Target, a PadR family transcriptional regulator: MKELTLSEIIFLLAIWRLEDNAYGVTIRKQIAKVTWKTYTYGTLYSALDQLFKKGYVIKSAGPPTPERGGRSKIFYKLTQEGIKALKASRELQKTIWRGIPELTFAKV

Starting minibinder: PSKEVKELIEFVREFADEAANAVKKYGSEELLKAFTRELNRLMNRLADLGVDEDLIVDVFLGALLSIFERLGYSESEAFKMAGEVENE

Predicted complex (target, then binder):
Amino acid sequence: MKELTLSEIIFLLAIWRLEDNAYGVTIRKQIAKVTWKTYTYGTLYSALDQLFKKGYVIKSAGPPTPERGGRSKIFYKLTQEGIKALKASRELQKTIWRGIPELTFAKV
Amino acid sequence: PSKEVKELIEFVREFADEAANAVKKYGSEELLKAFTRELNRLMNRLADLGVDEDLIVDVFLGALLSIFERLGYSESEAFKMAGEVENE
Repeated sequence: MKELTLSEIIFLLAIWRLEDNAYGVTIRKQIAKVTWKTYTYGTLYSALDQLFKKGYVIKSAGPPTPERGGRSKIFYKLTQEGIKALKASRELQKTIWRGIPELTFAKV
Repeated sequence: PSKEVKELIEFVREFADEAANAVKKYGSEELLKAFTRELNRLMNRLADLGVDEDLIVDVFLGALLSIFERLGYSESEAFKMAGEVENE
């Protein structure tokens, strides 16, 4: 089983948080809100497409609007596999941090 | 939107049309990459000007897909190249 990258975790959590309102603009805003990272739209859509190819998200089209040149918003939701991958990533993090002494900046 | 924003959006649409024609005529992946990189740069300018993000996405997707689909590329290939040129 391949582990999720930090970037993949950030995207999947943003999509999960947004429920039925996850599309490019809202995903970008949610990521900026919780990280200090603002994605370009090229990198944003490339990352989303790779999550789709890996089977972690599905896409659906909303209705087209004339005000936006007739293109539809593309909405994203986690698949069962995406949810399982996030859960596994969270459990791995719990294991890695278990029993770790407190990190301190001690002068020596 | 301001006059500057309207002019930039119109320029992006004209750019996409010219880019697709040039790649079709002269046919190189390096030329396609160069146009894709410039498109990303133009979208960043719209964002810096505070343009509504739904409008930015509409303009970006329209321009990107107009270039790539006219040349026979898939939507996935367009997105992949748009992301790759950010790392150059």

Nothing here is measured in the laboratory; all structures and outcomes are computational predictions.

## Trial 1: position 79

If p.Phe79Met is made, the starting design is predicted to be the better binder, and it remains the incumbent. In binder helix 4, Phe79 rests against target Tyr45 and Asp49. Methionine keeps only the Tyr45 contact, and binder Glu53 loses its salt bridge to target Lys29. A broad, rigid ring probably covers this surface better than a flexible chain.

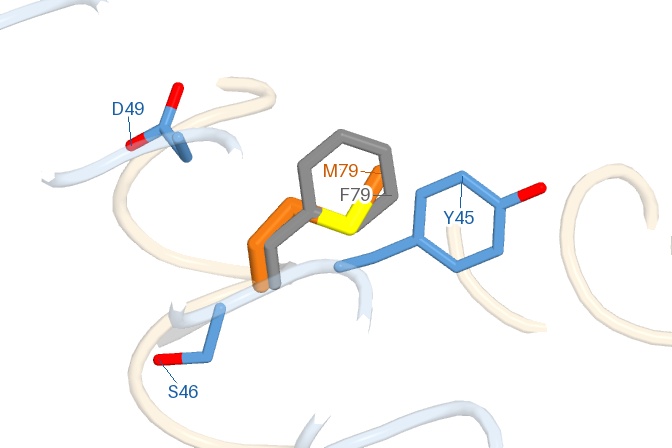
The p.Phe79Met swap, with the old side chain gray, the new one orange, and target Tyr45, Ser46 and Asp49 blue. Here and below, any dashes link polar atoms that lie close in one sampled model; the discussion ignores those that don't recur across predictions.

## Trial 2: position 86

In brief, p.Glu86Ala leaves predicted binding about the same and is not kept. Alanine in helix 4 still touches target Thr40, suggesting that the glutamate's charge adds little at this stage. Binder Phe79 gains contact with target Ser46, while binder Asp58 loses its salt bridge to target Arg68.

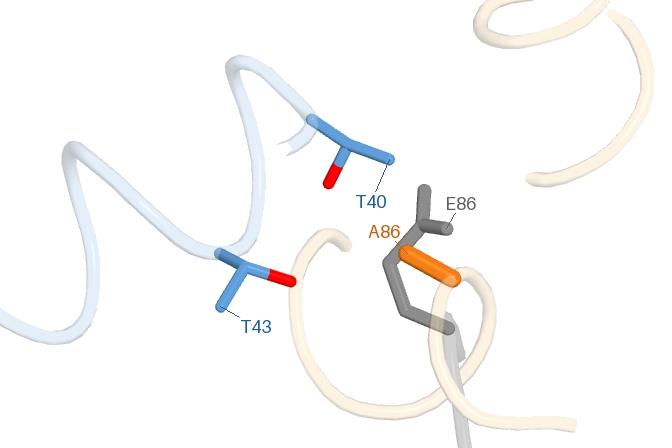
The p.Glu86Ala swap beside target Thr40 and Thr43.

## Trial 3: positions 53 and 61

For p.Glu53Leu/p.Leu61Lys, the predicted call is greatly reduced binding, and both swaps are dropped. In the incumbent's helix 3, Glu53 touches target Val25 and forms salt bridges with target Arg28 and Lys29, while binder Leu61 lies against target Tyr45. The variant cannot be placed reliably on the target. Removing a complementary charge and charging a hydrophobic contact could each be responsible.

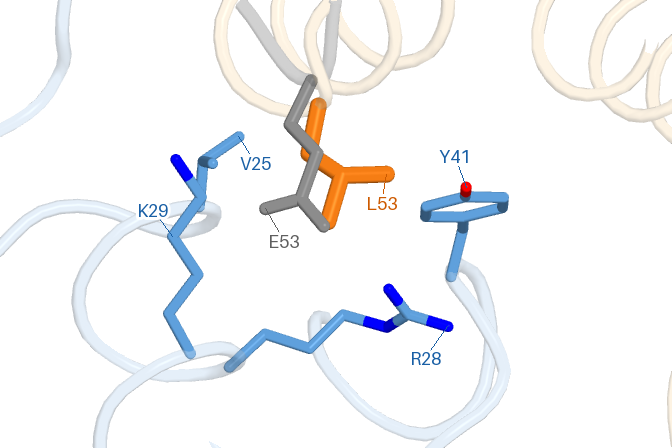
The p.Glu53Leu swap with target Val25, Arg28, Lys29 and Tyr41.

## Trial 4: position 44

The p.Asn44Asp variant's predicted binding parallels the incumbent's, so asparagine stays. Neither residue makes a consistent target contact from this helix 2 position, which may be why the added charge matters little.

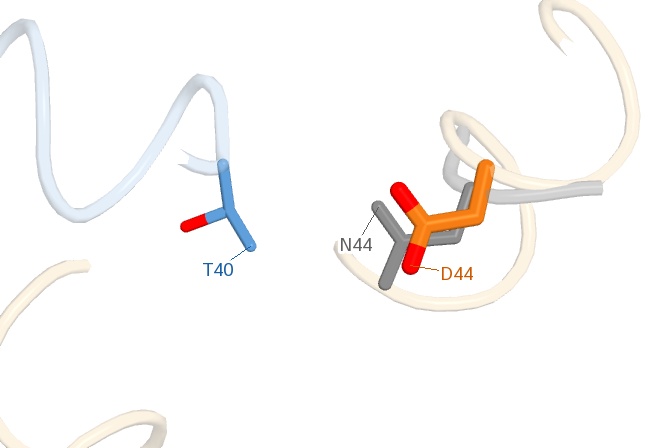
The p.Asn44Asp swap near target Thr40.

## Trial 5: position 57

With p.Val57Asp, the incumbent is predicted to be far outperformed as a binder, and the variant replaces it. Aspartate in helix 3 preserves valine's contacts with target Val25, Tyr41 and Tyr45 and adds a hydrogen bond to Tyr45. Binder Phe60 also reaches that tyrosine, and binder Glu75 forms a salt bridge with target Lys59. Although the site looks hydrophobic, the tyrosine hydroxyl appears to reward a short hydrogen-bond acceptor.

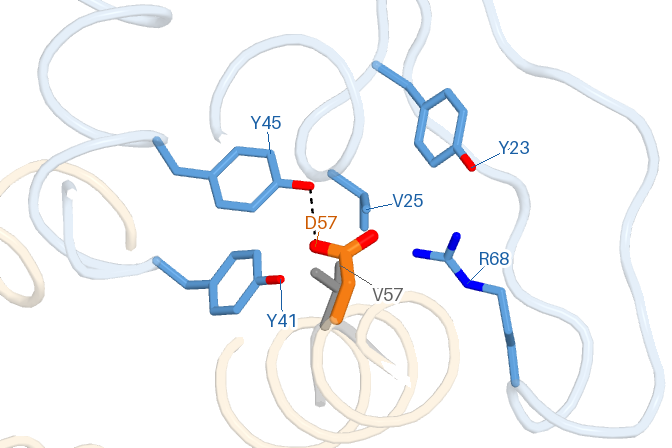
The p.Val57Asp swap among target Tyr23, Val25, Tyr41, Tyr45 and Arg68.

## Trial 6: position 76

The expectation for p.Ser76Ala is weaker binding, and serine is retained. From helix 4, its hydroxyl forms a hydrogen bond with target Asp49, whereas alanine only grazes target Asp49 and Lys53. Leaving the carboxylate without this donor is the likely cost.

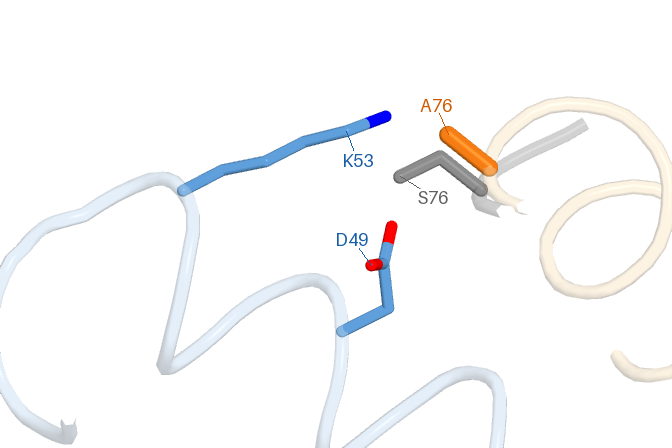
The p.Ser76Ala swap beside target Asp49 and Lys53.

## Trial 7: position 57

This trial examines p.Asp57Leu, which is predicted to reduce binding sharply and is discarded. Leucine still meets target Val25, Tyr41 and Tyr45 but cannot make the hydrogen bond, and the binder Phe60 and Glu75 contacts gained in trial 5 disappear. Binder Glu86 acquires hydrogen bonds to target Thr40 and Thr43, apparently too little to compensate.

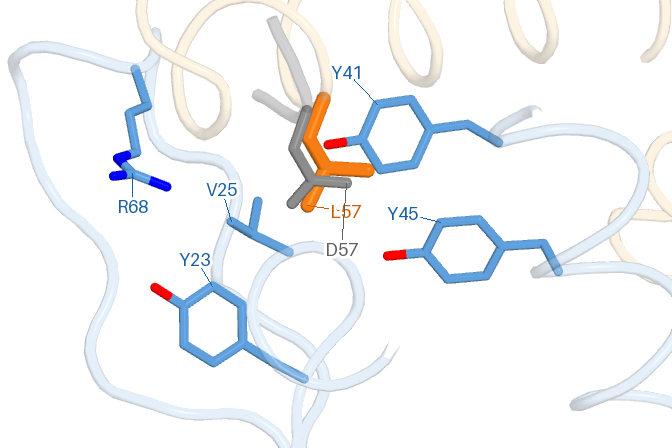
The p.Asp57Leu swap among target Tyr23, Val25, Tyr41, Tyr45 and Arg68.

## Trial 8: positions 20 and 58

The p.Ala20Glu/p.Asp58Ser variant outperforms the incumbent in modelled binding, and both swaps are carried forward. Position 20, in helix 1, has no lasting target contact before or after. In helix 3, position 58 trades a salt bridge with target Arg68 for hydrogen bonds to the backbone of target Arg71, including one from its own backbone.

Binder Arg13 now bonds to the backbone of target Arg68, and binder Leu61 reaches target Arg71 and Ile74. A small neutral residue may let this target loop settle closer, although neither swap is tested alone.

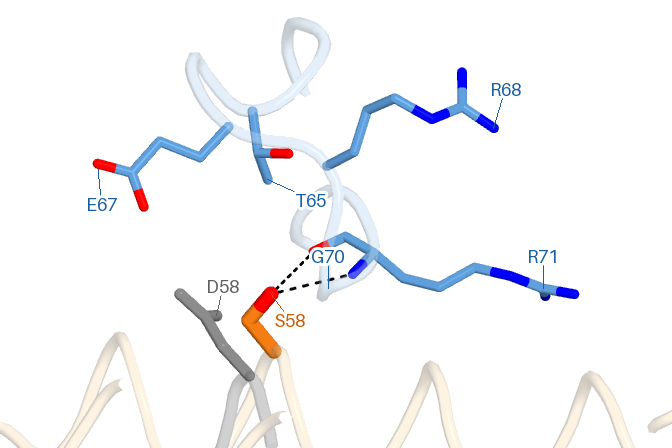
The p.Asp58Ser swap with target Thr65, Glu67, Arg68, Gly70 and Arg71.

## Trial 9: position 57

If p.Asp57Leu is made in this new background, the incumbent is predicted to bind better, so aspartate stays. Leucine spreads beyond target Val25 and Tyr41 to touch Tyr23, Gly24 and Tyr45, but the hydrogen bond to Tyr45 is again lost, along with binder Phe60's contact there. Broader packing, even with new polar contacts from binder Asp54 and Ser58, seems a poor substitute for that bond.

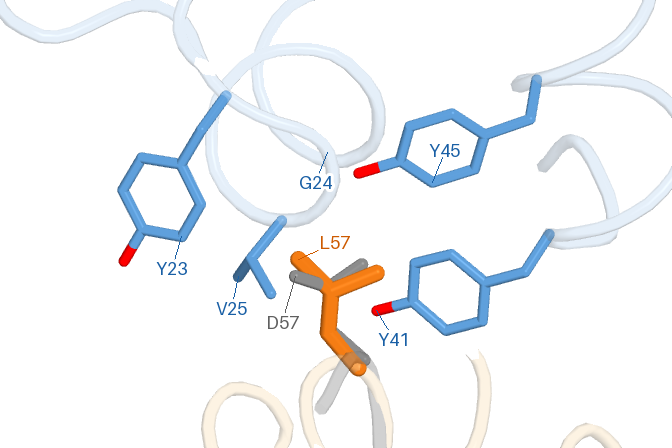
The p.Asp57Leu swap among target Tyr23, Gly24, Val25, Tyr41 and Tyr45.

## Trial 10: position 55

In short, p.Leu55Glu brings no appreciable change in predicted binding and is not adopted. Although it lies in helix 3 among interface residues, position 55 does not engage the target consistently in either design.

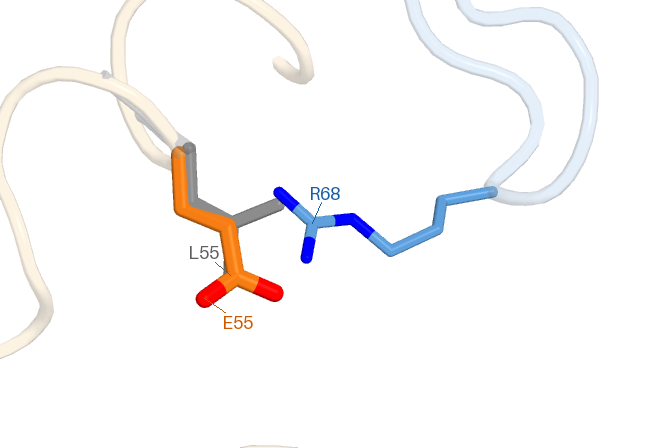
The p.Leu55Glu swap near target Arg68.

## Trial 11: position 53

For p.Glu53Lys, the computed result is much weaker binding, and the incumbent stands. Glutamate's salt bridges to target Arg28 and Lys29 vanish, and lysine merely brushes target Val25 and Tyr41. Binder Arg13 also loses its bond to target Arg68. The reversed charge is probably repelled by the target's basic pair.

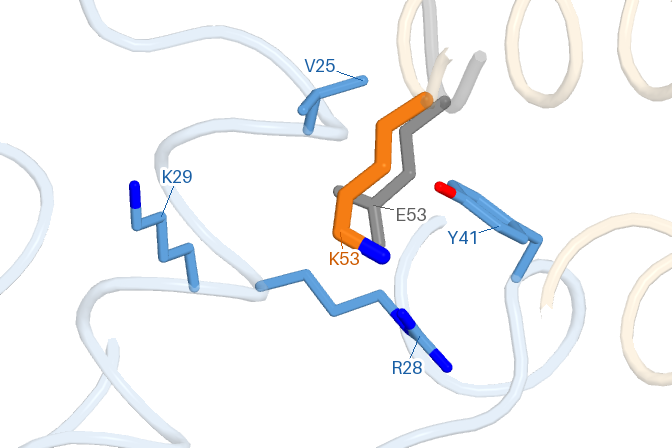
The p.Glu53Lys swap with target Val25, Arg28, Lys29 and Tyr41.

## Trial 12: position 60

The p.Phe60Ala variant's predicted binding falls far below the incumbent's, and the swap is rejected. In helix 3, Phe60 lies against target Tyr41 and Tyr45, while alanine holds no persistent contact. Binder Met43 and Asn44 pick up contacts around target Thr40 and Tyr41, but binder Arg13, Glu53 and Ile56 lose interactions. The ring appears both to cover the tyrosines and to help seat the binder.

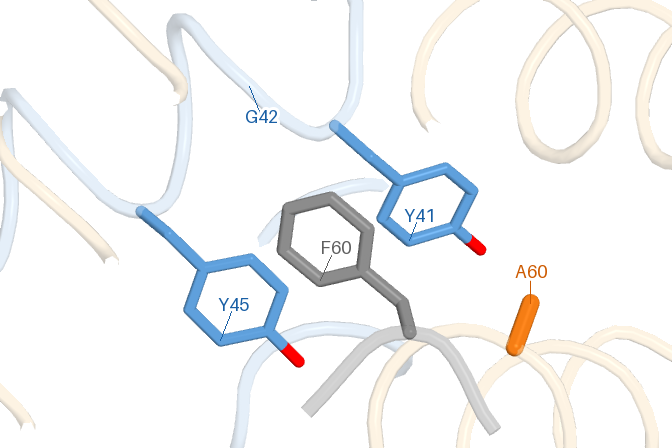
The p.Phe60Ala swap beside target Tyr41, Gly42 and Tyr45.

## Trial 13: position 79

If p.Phe79Asn is introduced, the incumbent is expected to be by far the better binder, so phenylalanine stays. Its ring now touches target Tyr45, Asp49 and Ile74, whereas the variant has no dependable bound arrangement from which to read contacts. Together with the methionine result, this suggests a need for a large nonpolar, perhaps specifically aromatic, side chain.

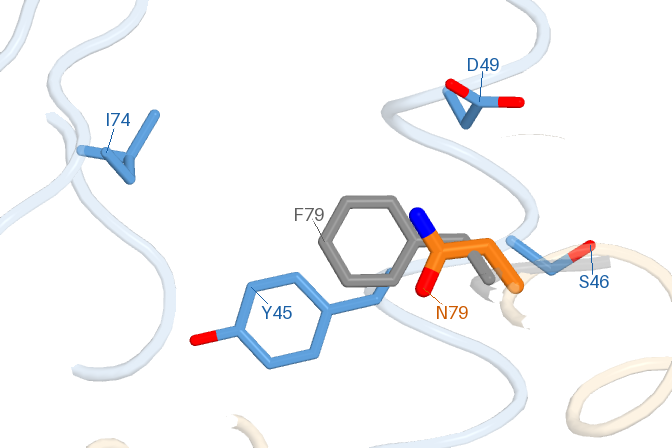
The p.Phe79Asn swap with target Tyr45, Ser46, Asp49 and Ile74.

## Trial 14: position 53

The prediction for p.Glu53Trp is poorer binding, and it is not kept. Tryptophan leans on target Val25, Arg28 and Tyr41 but forfeits the salt bridges to target Arg28 and Lys29. Its packing and lack of positive charge may explain why it costs less than lysine.

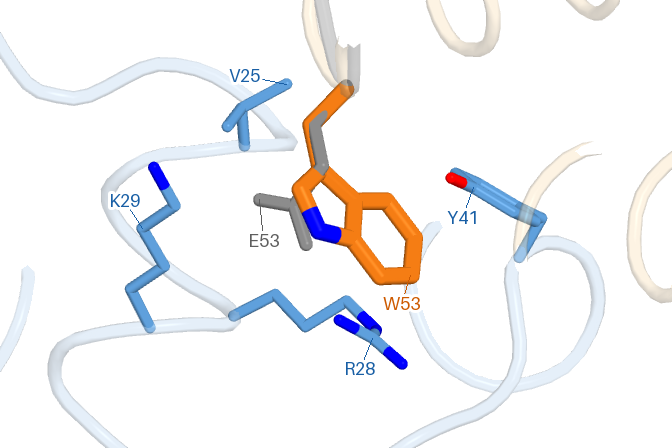
The p.Glu53Trp swap with target Val25, Arg28, Lys29 and Tyr41.

## Trial 15: position 58

This trial examines p.Ser58Asn, which has essentially no effect on predicted binding, so serine remains. Asparagine preserves the hydrogen bonds to the backbone of target Arg71, bonds to target Thr65 and touches target Glu67 and Gly70. Binder Glu53 meanwhile loses its salt bridge to target Lys29. Either small, neutral polar residue seems to suit the loop.

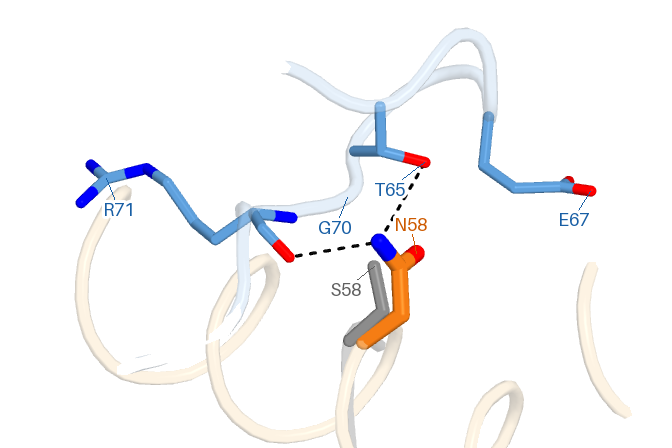
The p.Ser58Asn swap with target Thr65, Glu67, Gly70 and Arg71.

## Trial 16: position 46

The p.Leu46Ile variant surpasses the incumbent in predicted binding and takes its place. Neither residue makes sustained contact with the target, so the effect is presumably indirect, perhaps a shift in how helix 2 sits. On that helix, Asn44 now touches target Thr40 and bonds to the backbone of target Tyr41, which binder Ala47 also contacts. Other interactions lapse, including the salt bridge from binder Glu53 to target Arg28, so contacts explain the gain only partly.

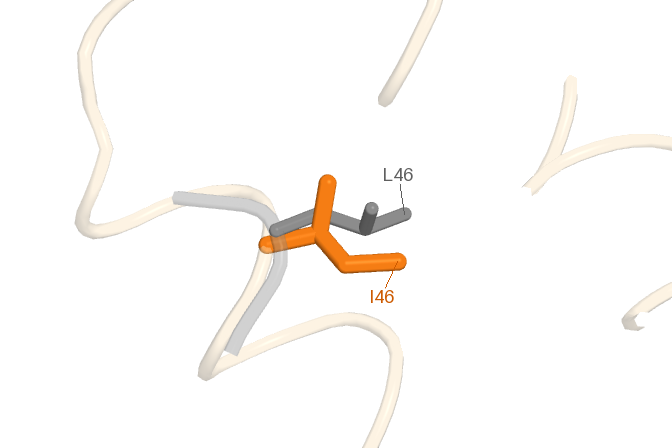
The p.Leu46Ile swap, with no target residue close enough to draw.

## Trial 17: position 58

Should p.Ser58Glu be made, the incumbent is predicted to bind better, and it is retained. Glutamate rests against target Arg68 but gives up the hydrogen bonds to the backbone of target Arg71. Binder Leu55 parts from target Glu67, and binder Glu86 loses a bond to target Gly42. Like the original aspartate, this acidic residue seems poorly suited to pairing with the loop backbone.

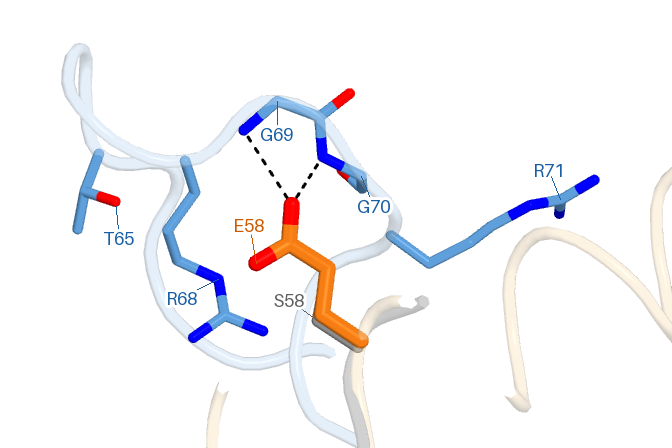
The p.Ser58Glu swap with target Thr65, Arg68, Gly69, Gly70 and Arg71.

## Trial 18: positions 54 and 83

In brief, p.Asp54Glu/p.Gly83Asn gives much worse predicted binding, and neither swap is kept. In helix 3, Glu54 retains aspartate's hydrogen bond to target Tyr23 and reaches target Val25, but loses the salt bridge to target Lys73. In helix 4, Gly83 only skims target Gly42, Thr43 and Ser46, whereas asparagine bonds to Thr43 and presses against Ser46. Binder Arg13 also releases target Arg68, which engages binder Asp57 and Ser58 instead. Either swap could cause the decline.

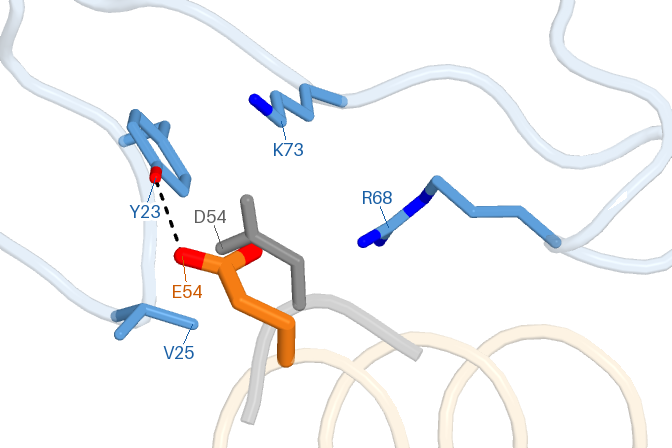
The p.Asp54Glu swap with target Tyr23, Val25, Arg68 and Lys73.

## Trial 19: position 83

For p.Gly83Thr, the predicted call is a large loss of binding, and glycine stays. Threonine gains a hydrogen bond to the backbone of target Gly42. However, binder Asn44 and Asp57 lose interactions with target Tyr41, and binder Ser58 loses its backbone pairing with target Arg71. Added bulk probably disturbs a close fit between helices, which could also apply to asparagine in trial 18.

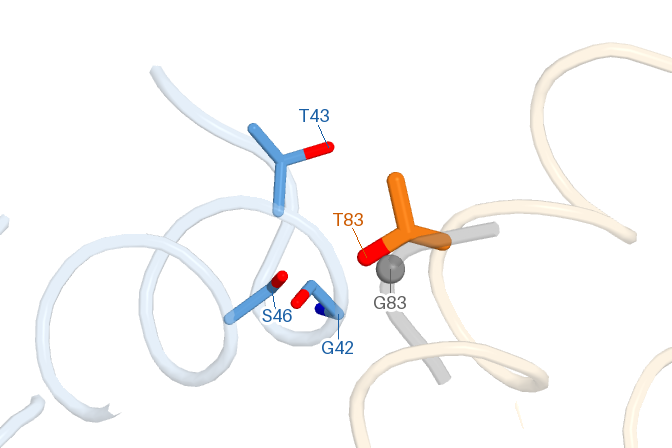
The p.Gly83Thr swap beside target Gly42, Thr43 and Ser46.

## Resulting design

The best design overall carries p.Ala20Glu/p.Leu46Ile/p.Val57Asp/p.Asp58Ser. It is predicted to bind far better than the starting design, and its interface is modelled with confidence.

Final sequence: PSKEVKELIEFVREFADEAENAVKKYGSEELLKAFTRELNRLMNRIADLGVDEDLIDSVFLGALLSIFERLGYSESEAFKMAGEVENE

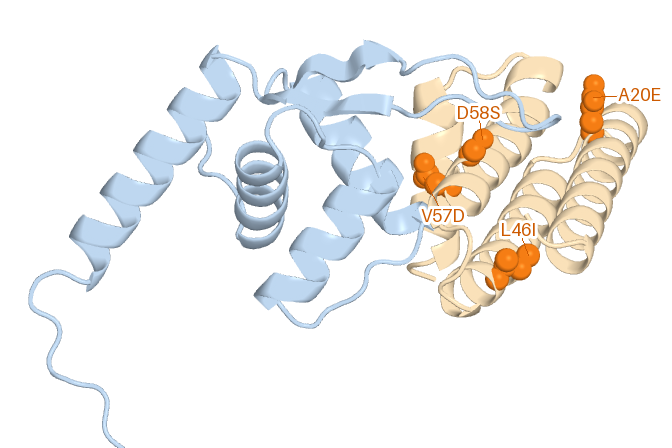
The whole final complex, with the target pale blue, the binder pale orange and the side chains that differ from the start as orange spheres.

## What the predictions favor

The predictions favor a binder whose helices 3 and 4 gather around target Tyr41 and Tyr45. Aromatic rings at binder positions 60 and 79 supply the packing, joined by Leu61, which is never varied alone. At position 57, an aspartate that hydrogen bonds to target Tyr45 is preferred over valine or leucine.

Around this center, the favored binder has glutamate at 53 facing target Arg28 and Lys29, and a hydroxyl at 76 for target Asp49. Serine or asparagine at 58 pairs with the backbone of target Arg71. Binder Asp54 links target Tyr23 and Lys73, though its contribution is not isolated. Glycine is preferred at 83, and isoleucine at 46 appears to help without touching the target.

The predictions argue against lysine or tryptophan at 53, hydrophobic residues at 57, glutamate at 58, loss of the rings at 60 and 79 or the hydroxyl at 76, and added bulk at 83. They favor keeping these specific interactions over gaining extra contact at their expense.